Edits to a nanobody against a bacterial four helix bundle protein

The starting design was a nanobody of 119 residues that sat against a helical face of its target, a bacterial four helix bundle protein, and touched it with all three binding loops (CDR1, CDR2 and CDR3). All structures and outcomes here were computed, and none was checked by experiment.

Starting design: QVQLQESGGGLVQPGGSLRLSCAASGFSFRVFYMSWVRQAPGEGREWVSTIYPKPSDTYYADSVKGRFTIARDNVKNTLYLLMDSLKSDDTAVYYCARSRRVLSGPDYWGQGTQVTVSS

Target: MKRSIAYDKAFKFSTRIVKLYKYLCSEKKEFVLSKQILRSGTSIGANLKEGLYGQSKKDFISKLSISLKEAAETEYWIDLLFETDYIEERMAISLKNDLVEIIKILTSSLKTSKNNLENS

Structure prediction before any mutation:
Amino acid sequence: MKRSIAYDKAFKFSTRIVKLYKYLCSEKKEFVLSKQILRSGTSIGANLKEGLYGQSKKDFISKLSISLKEAAETEYWIDLLFETDYIEERMAISLKNDLVEIIKILTSSLKTSKNNLENS
Amino acid sequence: QVQLQESGGGLVQPGGSLRLSCAASGFSFRVFYMSWVRQAPGEGREWVSTIYPKPSDTYYADSVKGRFTIARDNVKNTLYLLMDSLKSDDTAVYYCARSRRVLSGPDYWGQGTQVTVSS
């Protein structure tokens, strides 16, 4: 529980989301969808951090589940921003690649944690 | 207009190989998750394989793992399925499908290409 590769990747992703937020505000004058992706995108790491310091398997599973839901929502916002021409194809692909790597780790961690809880 | 057009099916003997192609147009192919799904006579549709926007991210059904290889060419907007060590159980219509998000099901399908494995 001391080190998490998922958290490290989620924090790095959050810094990209903050930069995206700043870009959407300053260059695109987009202030509504940008707040939505800011909240969901940064919440992935925030909930994961909270789960790493939880005191029970059930608490950890709960925080992983919330992080996964936030990641799914973030992919929706990336798609919408791309389809409405607020971000370019290269940016959309790059963000999705980072996000999917996080989703894979969260999904695997959640599966493992649920199996361990059921076996205890 | 979104189009997915499969090709490369045919009749092959057990142990043989085929390469399926799916030509994609009318959408930003690179941002989509692409899948192969098959339907044998009298059966429901069975997921075969998925490839992510990052081409190195591939996933396979247990029934085809080690025998089939999914690939994509993001320049030519083409999805591929290389099928090796074919068995009679692989006889089906093979469909190309796309999905917008990693956890969503397909939102568009091709018309399919027939693969028949027969001795």

Residues are numbered sequentially along each chain, without an antibody numbering scheme. CDR1 lay across the target's Phe82, Glu89 and Ile93 and reached Glu75, Lys96 and Val100. CDR2 met the target's Asn97, Val100 and Lys104. CDR3 brought two arginines to an acidic stretch of the target formed by Glu75, Asp79 and Glu83, and also touched Tyr76, Lys96, Val100 and Ile103. Each variant was made from, and compared with, the best design so far, called the working design.

The first variant had isoleucine in place of Tyr33, a CDR1 residue that hydrogen-bonded to the target's Glu75 and rested against both Glu75 and Val100. Swapping in isoleucine was predicted to leave the nanobody a far weaker binder, and Tyr33 stayed. No reliable bound structure emerged. Isoleucine has neither a ring nor a hydroxyl, so it probably could not serve the nonpolar valine and the acidic glutamate together.

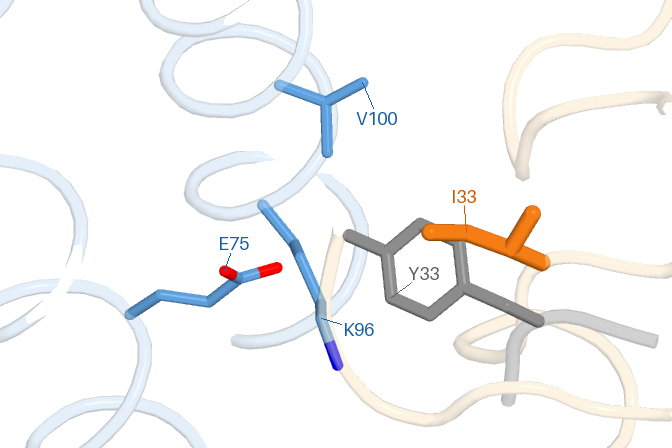
Isoleucine (orange) in place of the binder's Tyr33 (gray), with target residues Glu75, Lys96 and Val100 in blue. In every panel, a dashed line is a polar contact in that particular model; the text goes by what most predictions agree on, which may be fewer bonds.

Glutamine was tried in place of Ser28, which lay in CDR1 against the target's Phe82. With glutamine there, predicted binding fell sharply, and the edit was dropped. The nanobody could not be placed with confidence. One possibility is that the longer side chain did not fit where serine had approached the ring.

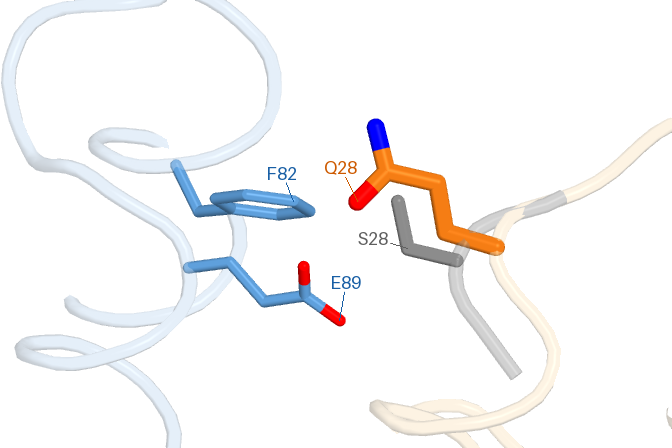
Glutamine in place of the binder's Ser28, with the target's Phe82 and Glu89.

In CDR3, leucine went in place of Arg100, which formed a salt bridge with the target's Glu83 and a backbone hydrogen bond to its Lys96. In the computational screen, this edit was predicted to weaken binding greatly, so Arg100 remained. The resulting complex was too uncertain to interpret, but an uncharged leucine would presumably leave this acidic patch without a partner.

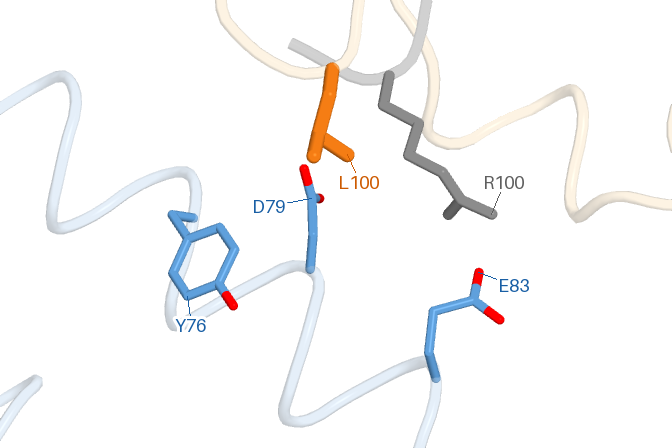
Leucine in place of the binder's Arg100, with the target's Tyr76, Asp79 and Glu83.

Another variant put tyrosine in place of Ser28, the binder's contact with Phe82 of the target. Following this edit, the nanobody was expected to bind far more weakly, and serine was retained. There was no dependable pose to inspect. Two aromatic rings can pack well together, but this site may have lacked the room or the geometry.

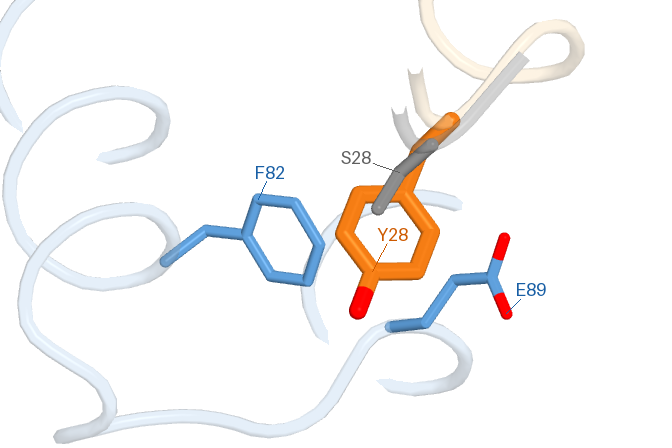
Tyrosine in place of the binder's Ser28, with the target's Phe82 and Glu89.

Alanine was put in place of Val102 in CDR3, whose side chain leaned on the target's Val100 and Ile103 while its backbone hydrogen-bonded to Glu75. For this edit, the model expected binding to hold about level, and the working design kept valine. Alanine preserved the backbone bond and gave up the nonpolar contacts, which suggests that those contacts contributed little.

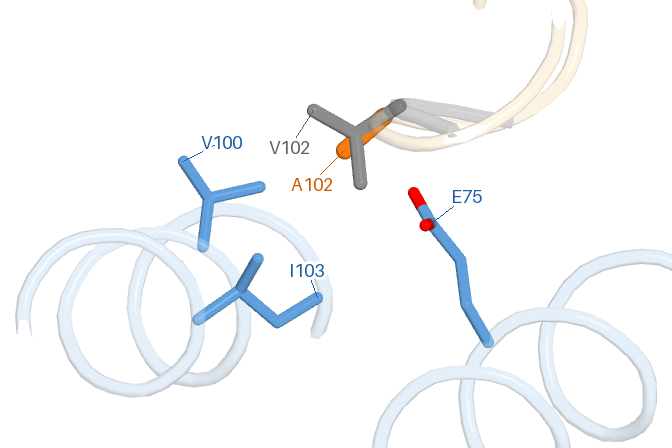
Alanine in place of the binder's Val102, with the target's Glu75, Val100 and Ile103.

Next came histidine in place of Arg101, a CDR3 residue that lay along the target's Glu75 and Tyr76 and formed a salt bridge with Asp79. With that replacement, computed affinity decreased steeply, and the edit was set aside. No convincing bound arrangement was found. Histidine is shorter, polar and mostly neutral, so it may have lost the salt bridge without packing well enough to compensate.

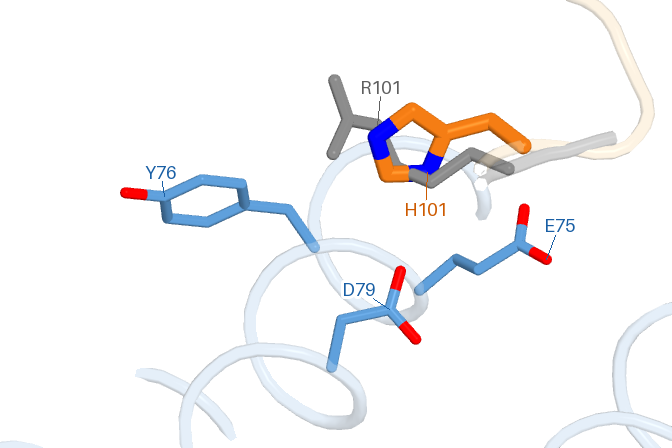
Histidine in place of the binder's Arg101, with the target's Glu75, Tyr76 and Asp79.

In CDR2, phenylalanine was tried in place of Tyr52, which touched the target's Val100 and Lys104. Swapping it in was predicted to leave an about equally good binder, so tyrosine stayed. The new ring still met Val100 but no longer Lys104, while the binder's Arg100 gained packing against the target's Glu83. The hydroxyl therefore seemed dispensable.

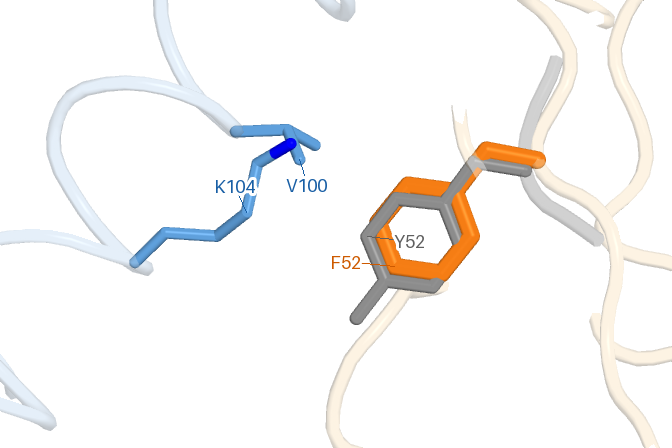
Phenylalanine in place of the binder's Tyr52, with the target's Val100 and Lys104.

Glutamate went in place of Asp57, the CDR2 residue that formed a salt bridge with the target's Lys104. With glutamate present, modelled binding fell, and aspartate was kept. The variant's position on the target was uncertain. Since the charge was unchanged, the extra length and flexibility may have suited the pairing with lysine less well.

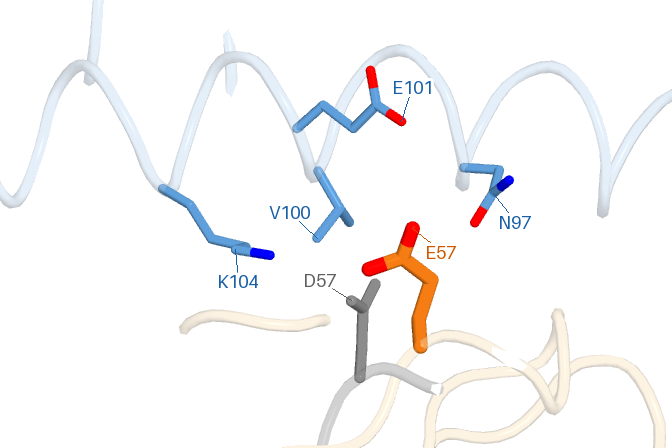
Glutamate in place of the binder's Asp57, with the target's Asn97, Val100, Glu101 and Lys104.

Tyrosine was then put in place of the binder's Val102, which sat against the target's Val100 and Ile103 and bonded through its backbone to Glu75. The screen predicted that this would weaken binding greatly, and the edit was not kept. No trustworthy contacts could be read. A position that tolerated alanine may have been too cramped for a large ring.

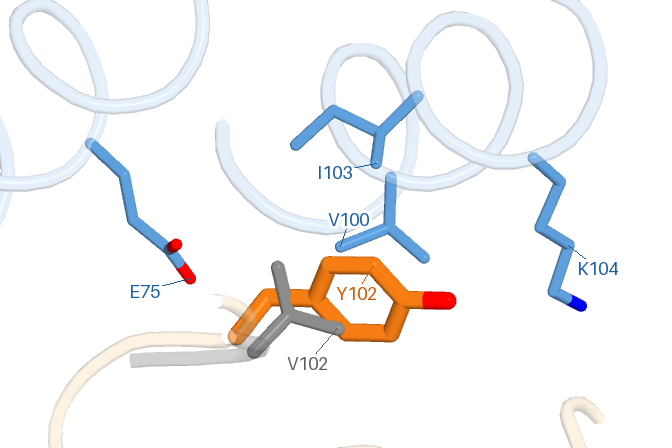
Tyrosine in place of the binder's Val102, with the target's Glu75, Val100, Ile103 and Lys104.

The next variant carried glutamate in place of Ser28, beside the target's Phe82. Following the edit, the nanobody was predicted to bind much more weakly, and serine again stayed. The complex was poorly defined. Repulsion from the target's Glu89 could have contributed, but neutral glutamine and tyrosine had also fared badly, making size or an altered loop shape the likelier common cause.

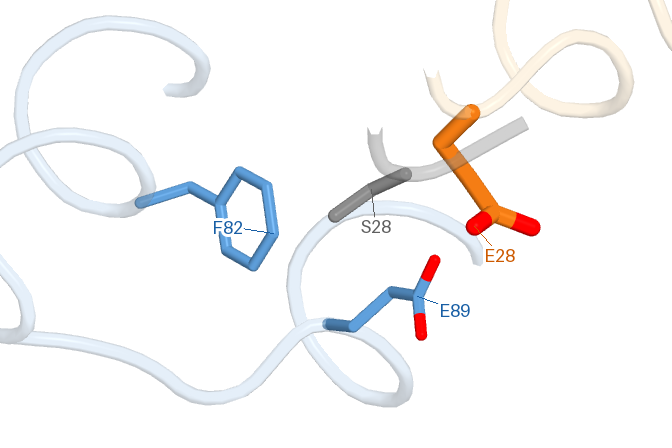
Glutamate in place of the binder's Ser28, with the target's Phe82 and Glu89.

Tryptophan was tried in place of Val31, a CDR1 residue nestled against the target's Phe82 and Ile93, with a backbone hydrogen bond to Lys96. For tryptophan, the model expected binding to fall a long way, so valine remained. It could not settle on a pose. Although the site was nonpolar, the bulky indole probably needed more space than was available.

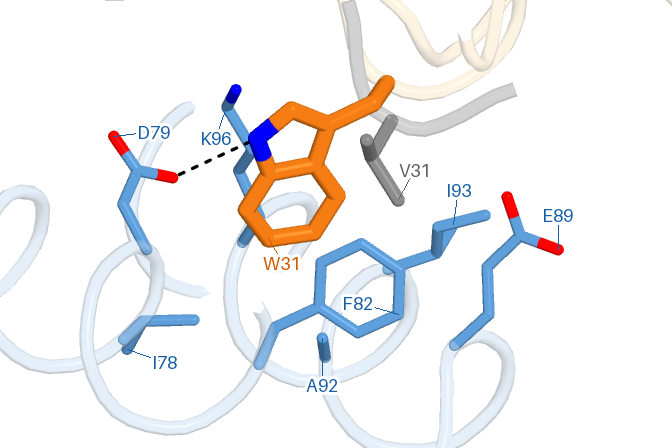
Tryptophan in place of the binder's Val31, with target residues including Phe82, Glu89, Ile93 and Lys96.

Lysine went in place of the binder's Arg100, which paired with the target's Glu83 and made a backbone bond to Lys96. In that event, affinity was expected to decrease sharply, and arginine was retained. No reliable placement resulted. Positive charge alone was apparently insufficient, perhaps because arginine's flat guanidinium group reaches farther and offers carboxylates more hydrogen bonds.

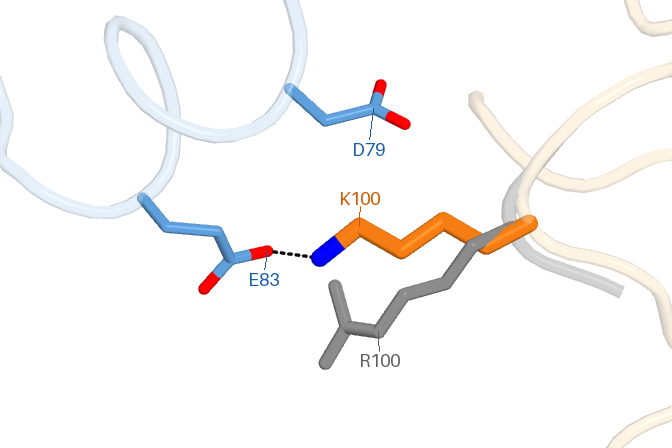
Lysine in place of the binder's Arg100, with the target's Asp79 and Glu83.

Phenylalanine was put in place of the binder's Arg101, which touched the target's Glu75 and Tyr76 and paired with Asp79. Swapping in phenylalanine was predicted to make a far stronger binder, and this variant became the working design. The salt bridge was gone, but the ring packed against Glu75, Tyr76 and Asp79, and the binder's Arg100 gained packing on the target's Glu83. Despite the surrounding acids, the site seemed to favor a broad nonpolar face, able to cover the tyrosine and the carbon portions of the acidic side chains.

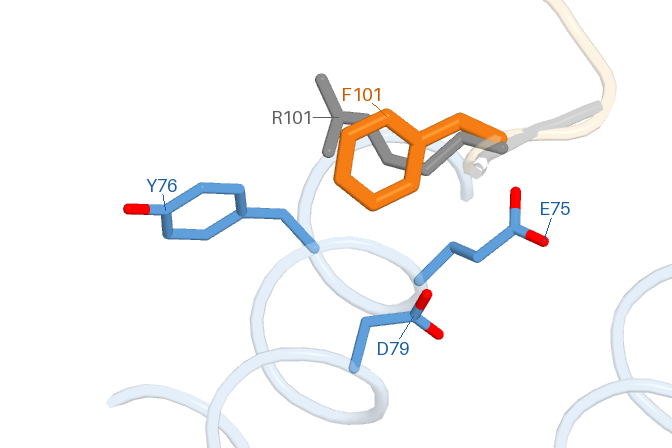
Phenylalanine in place of the binder's Arg101, with the target's Glu75, Tyr76 and Asp79.

Asparagine was then tried in place of the new Phe101, which covered the target's Glu75, Tyr76 and Asp79. With asparagine there, predicted binding fell steeply, and Phe101 stayed. The bound structure was too doubtful to yield contacts. A short polar amide presumably could not replace the ring's packing surface.

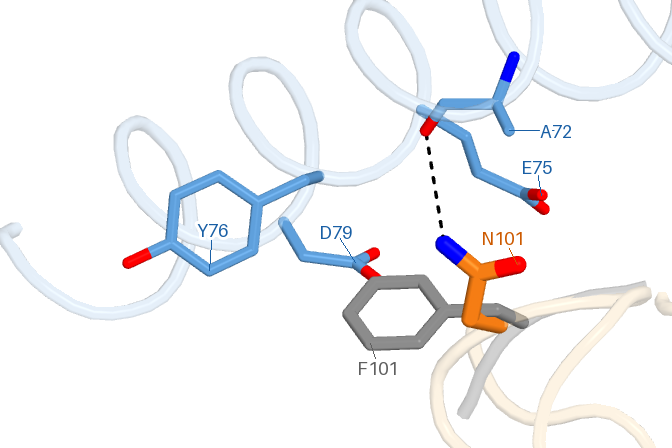
Asparagine in place of the binder's Phe101, with the target's Ala72, Glu75, Tyr76 and Asp79.

Another variant had leucine in place of Phe101, at the same patch of target residues Glu75, Tyr76 and Asp79. In the screen, leucine was predicted to weaken binding greatly and was not carried forward. It packed against Glu75 alone. Being nonpolar was seemingly not enough without the reach and flat shape of the ring.

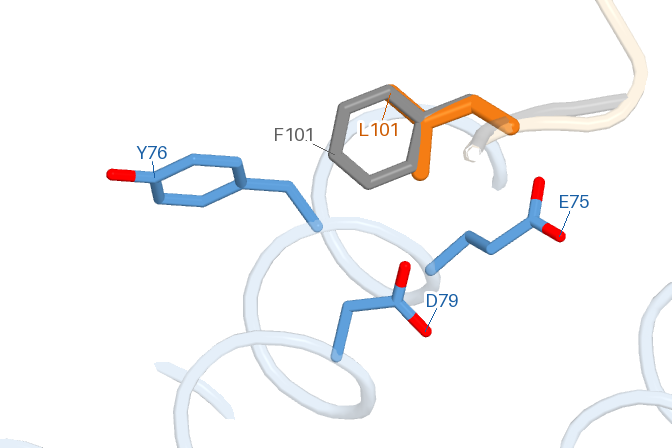
Leucine in place of the binder's Phe101, with the target's Glu75, Tyr76 and Asp79.

In CDR2, leucine went in place of Pro53, which only grazed the target's Ile93 and Lys96. Following this edit, the nanobody was predicted to bind more strongly, and Leu53 joined Phe101 in the working design. Leucine packed against both target residues. It probably filled spare room beside the isoleucine and the lysine's hydrocarbon stem, although removing proline may also have relaxed the loop.

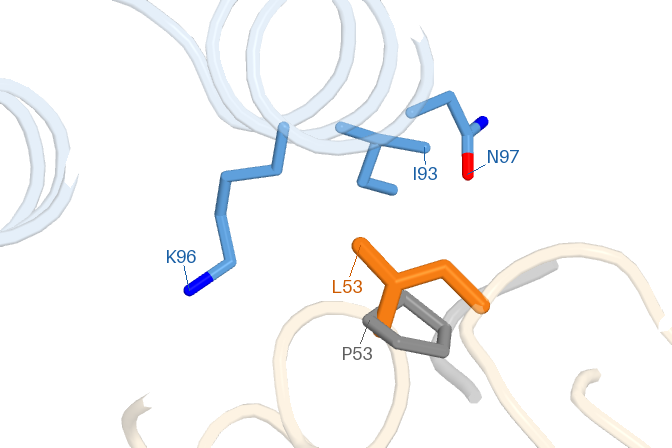
Leucine in place of the binder's Pro53, with the target's Ile93, Lys96 and Asn97.

Serine was tried in place of the binder's Arg100, which by now packed against and formed salt bridges with both Asp79 and Glu83 of the target, while keeping its backbone bond to Lys96. For serine, the model expected a large fall in binding, so arginine stayed. Serine only brushed the target's Glu75, Asp79 and Lys96, and the binder's Phe101 lost its packing on Asp79. Arginine thus appeared both to engage the acids and to help seat the neighboring ring.

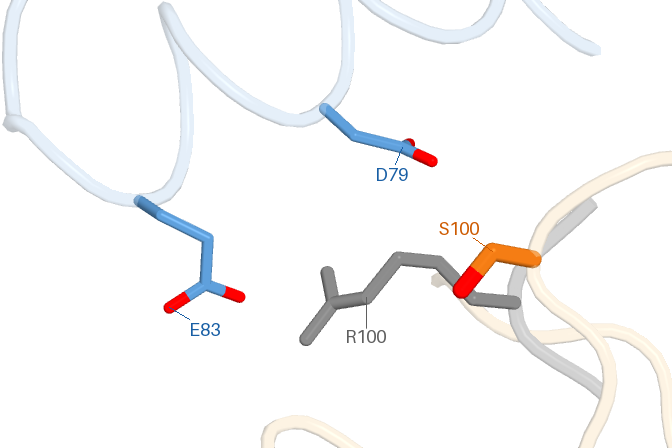
Serine in place of the binder's Arg100, with the target's Asp79 and Glu83.

Glycine was put in place of the binder's Phe101, whose ring lay on the target's Glu75, Tyr76 and Asp79. In this case, computed affinity decreased, and the edit was dropped. Glycine made only glancing contact with Glu75, and the binder's Arg100 lost its salt bridge to Asp79, suggesting that the two CDR3 residues supported each other. The contacts did not explain why glycine cost less than leucine had, though the working design had gained Leu53 in between.

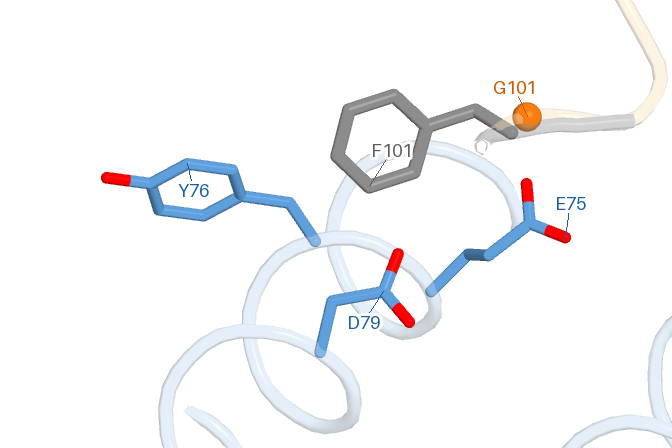
Glycine in place of the binder's Phe101, with the target's Glu75, Tyr76 and Asp79.

Arginine, the original residue, was tried in place of the binder's Phe101, again at its contact with the target's Glu75, Tyr76 and Asp79. Swapping it back was predicted to leave a weaker binder, and phenylalanine remained. Arg101 touched Glu75 and Tyr76 and regained its salt bridge with Asp79, but the binder's Arg100 lost its own bridge to that residue. The adjacent arginines may have competed for the same carboxylate.

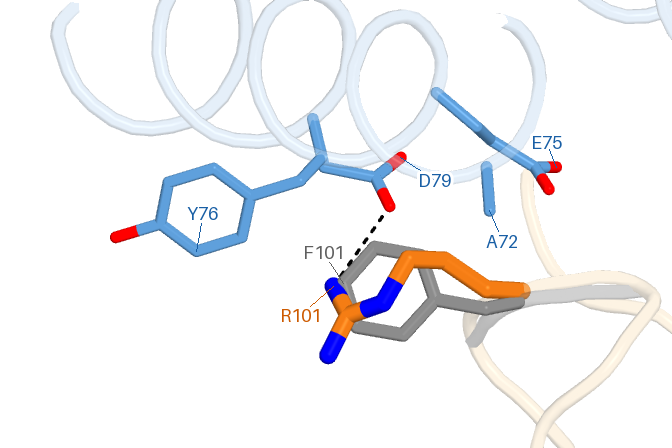
Arginine in place of the binder's Phe101, with the target's Ala72, Glu75, Tyr76 and Asp79.

The best design overall carried leucine in place of Pro53 and phenylalanine in place of Arg101. It was predicted to bind far better than the starting design, and its interface was modelled with confidence.

Final design: QVQLQESGGGLVQPGGSLRLSCAASGFSFRVFYMSWVRQAPGEGREWVSTIYLKPSDTYYADSVKGRFTIARDNVKNTLYLLMDSLKSDDTAVYYCARSRFVLSGPDYWGQGTQVTVSS

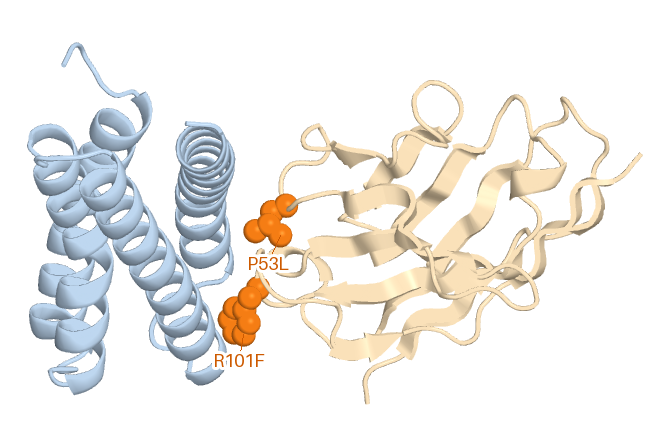
The whole final complex, with the target in pale blue, the binder in pale orange and the binder's changed side chains, Leu53 and Phe101, as orange spheres.

Against this target, the predictions favored a division of labor in CDR3. Arginine at binder position 100 paired with the target's Asp79 and Glu83, while phenylalanine at 101 covered Glu75, Tyr76 and Asp79. They also favored leucine at binder position 53 against the target's Ile93 and Lys96, tyrosine at 33 to span Glu75 and Val100, and aspartate at 57 opposite Lys104. Compact side chains did best at three other binder positions: serine at 28, valine at 31, and valine or alanine at 102. Position 52 accepted either tyrosine or phenylalanine.

The predictions argued against added bulk at binder positions 28, 31 and 102, against isoleucine at 33, and against even the charge-preserving replacements of Arg100 by lysine and Asp57 by glutamate. At binder position 101 they disfavored small, polar or aliphatic side chains, and even an arginine that made a salt bridge did less well than the nonpolar ring.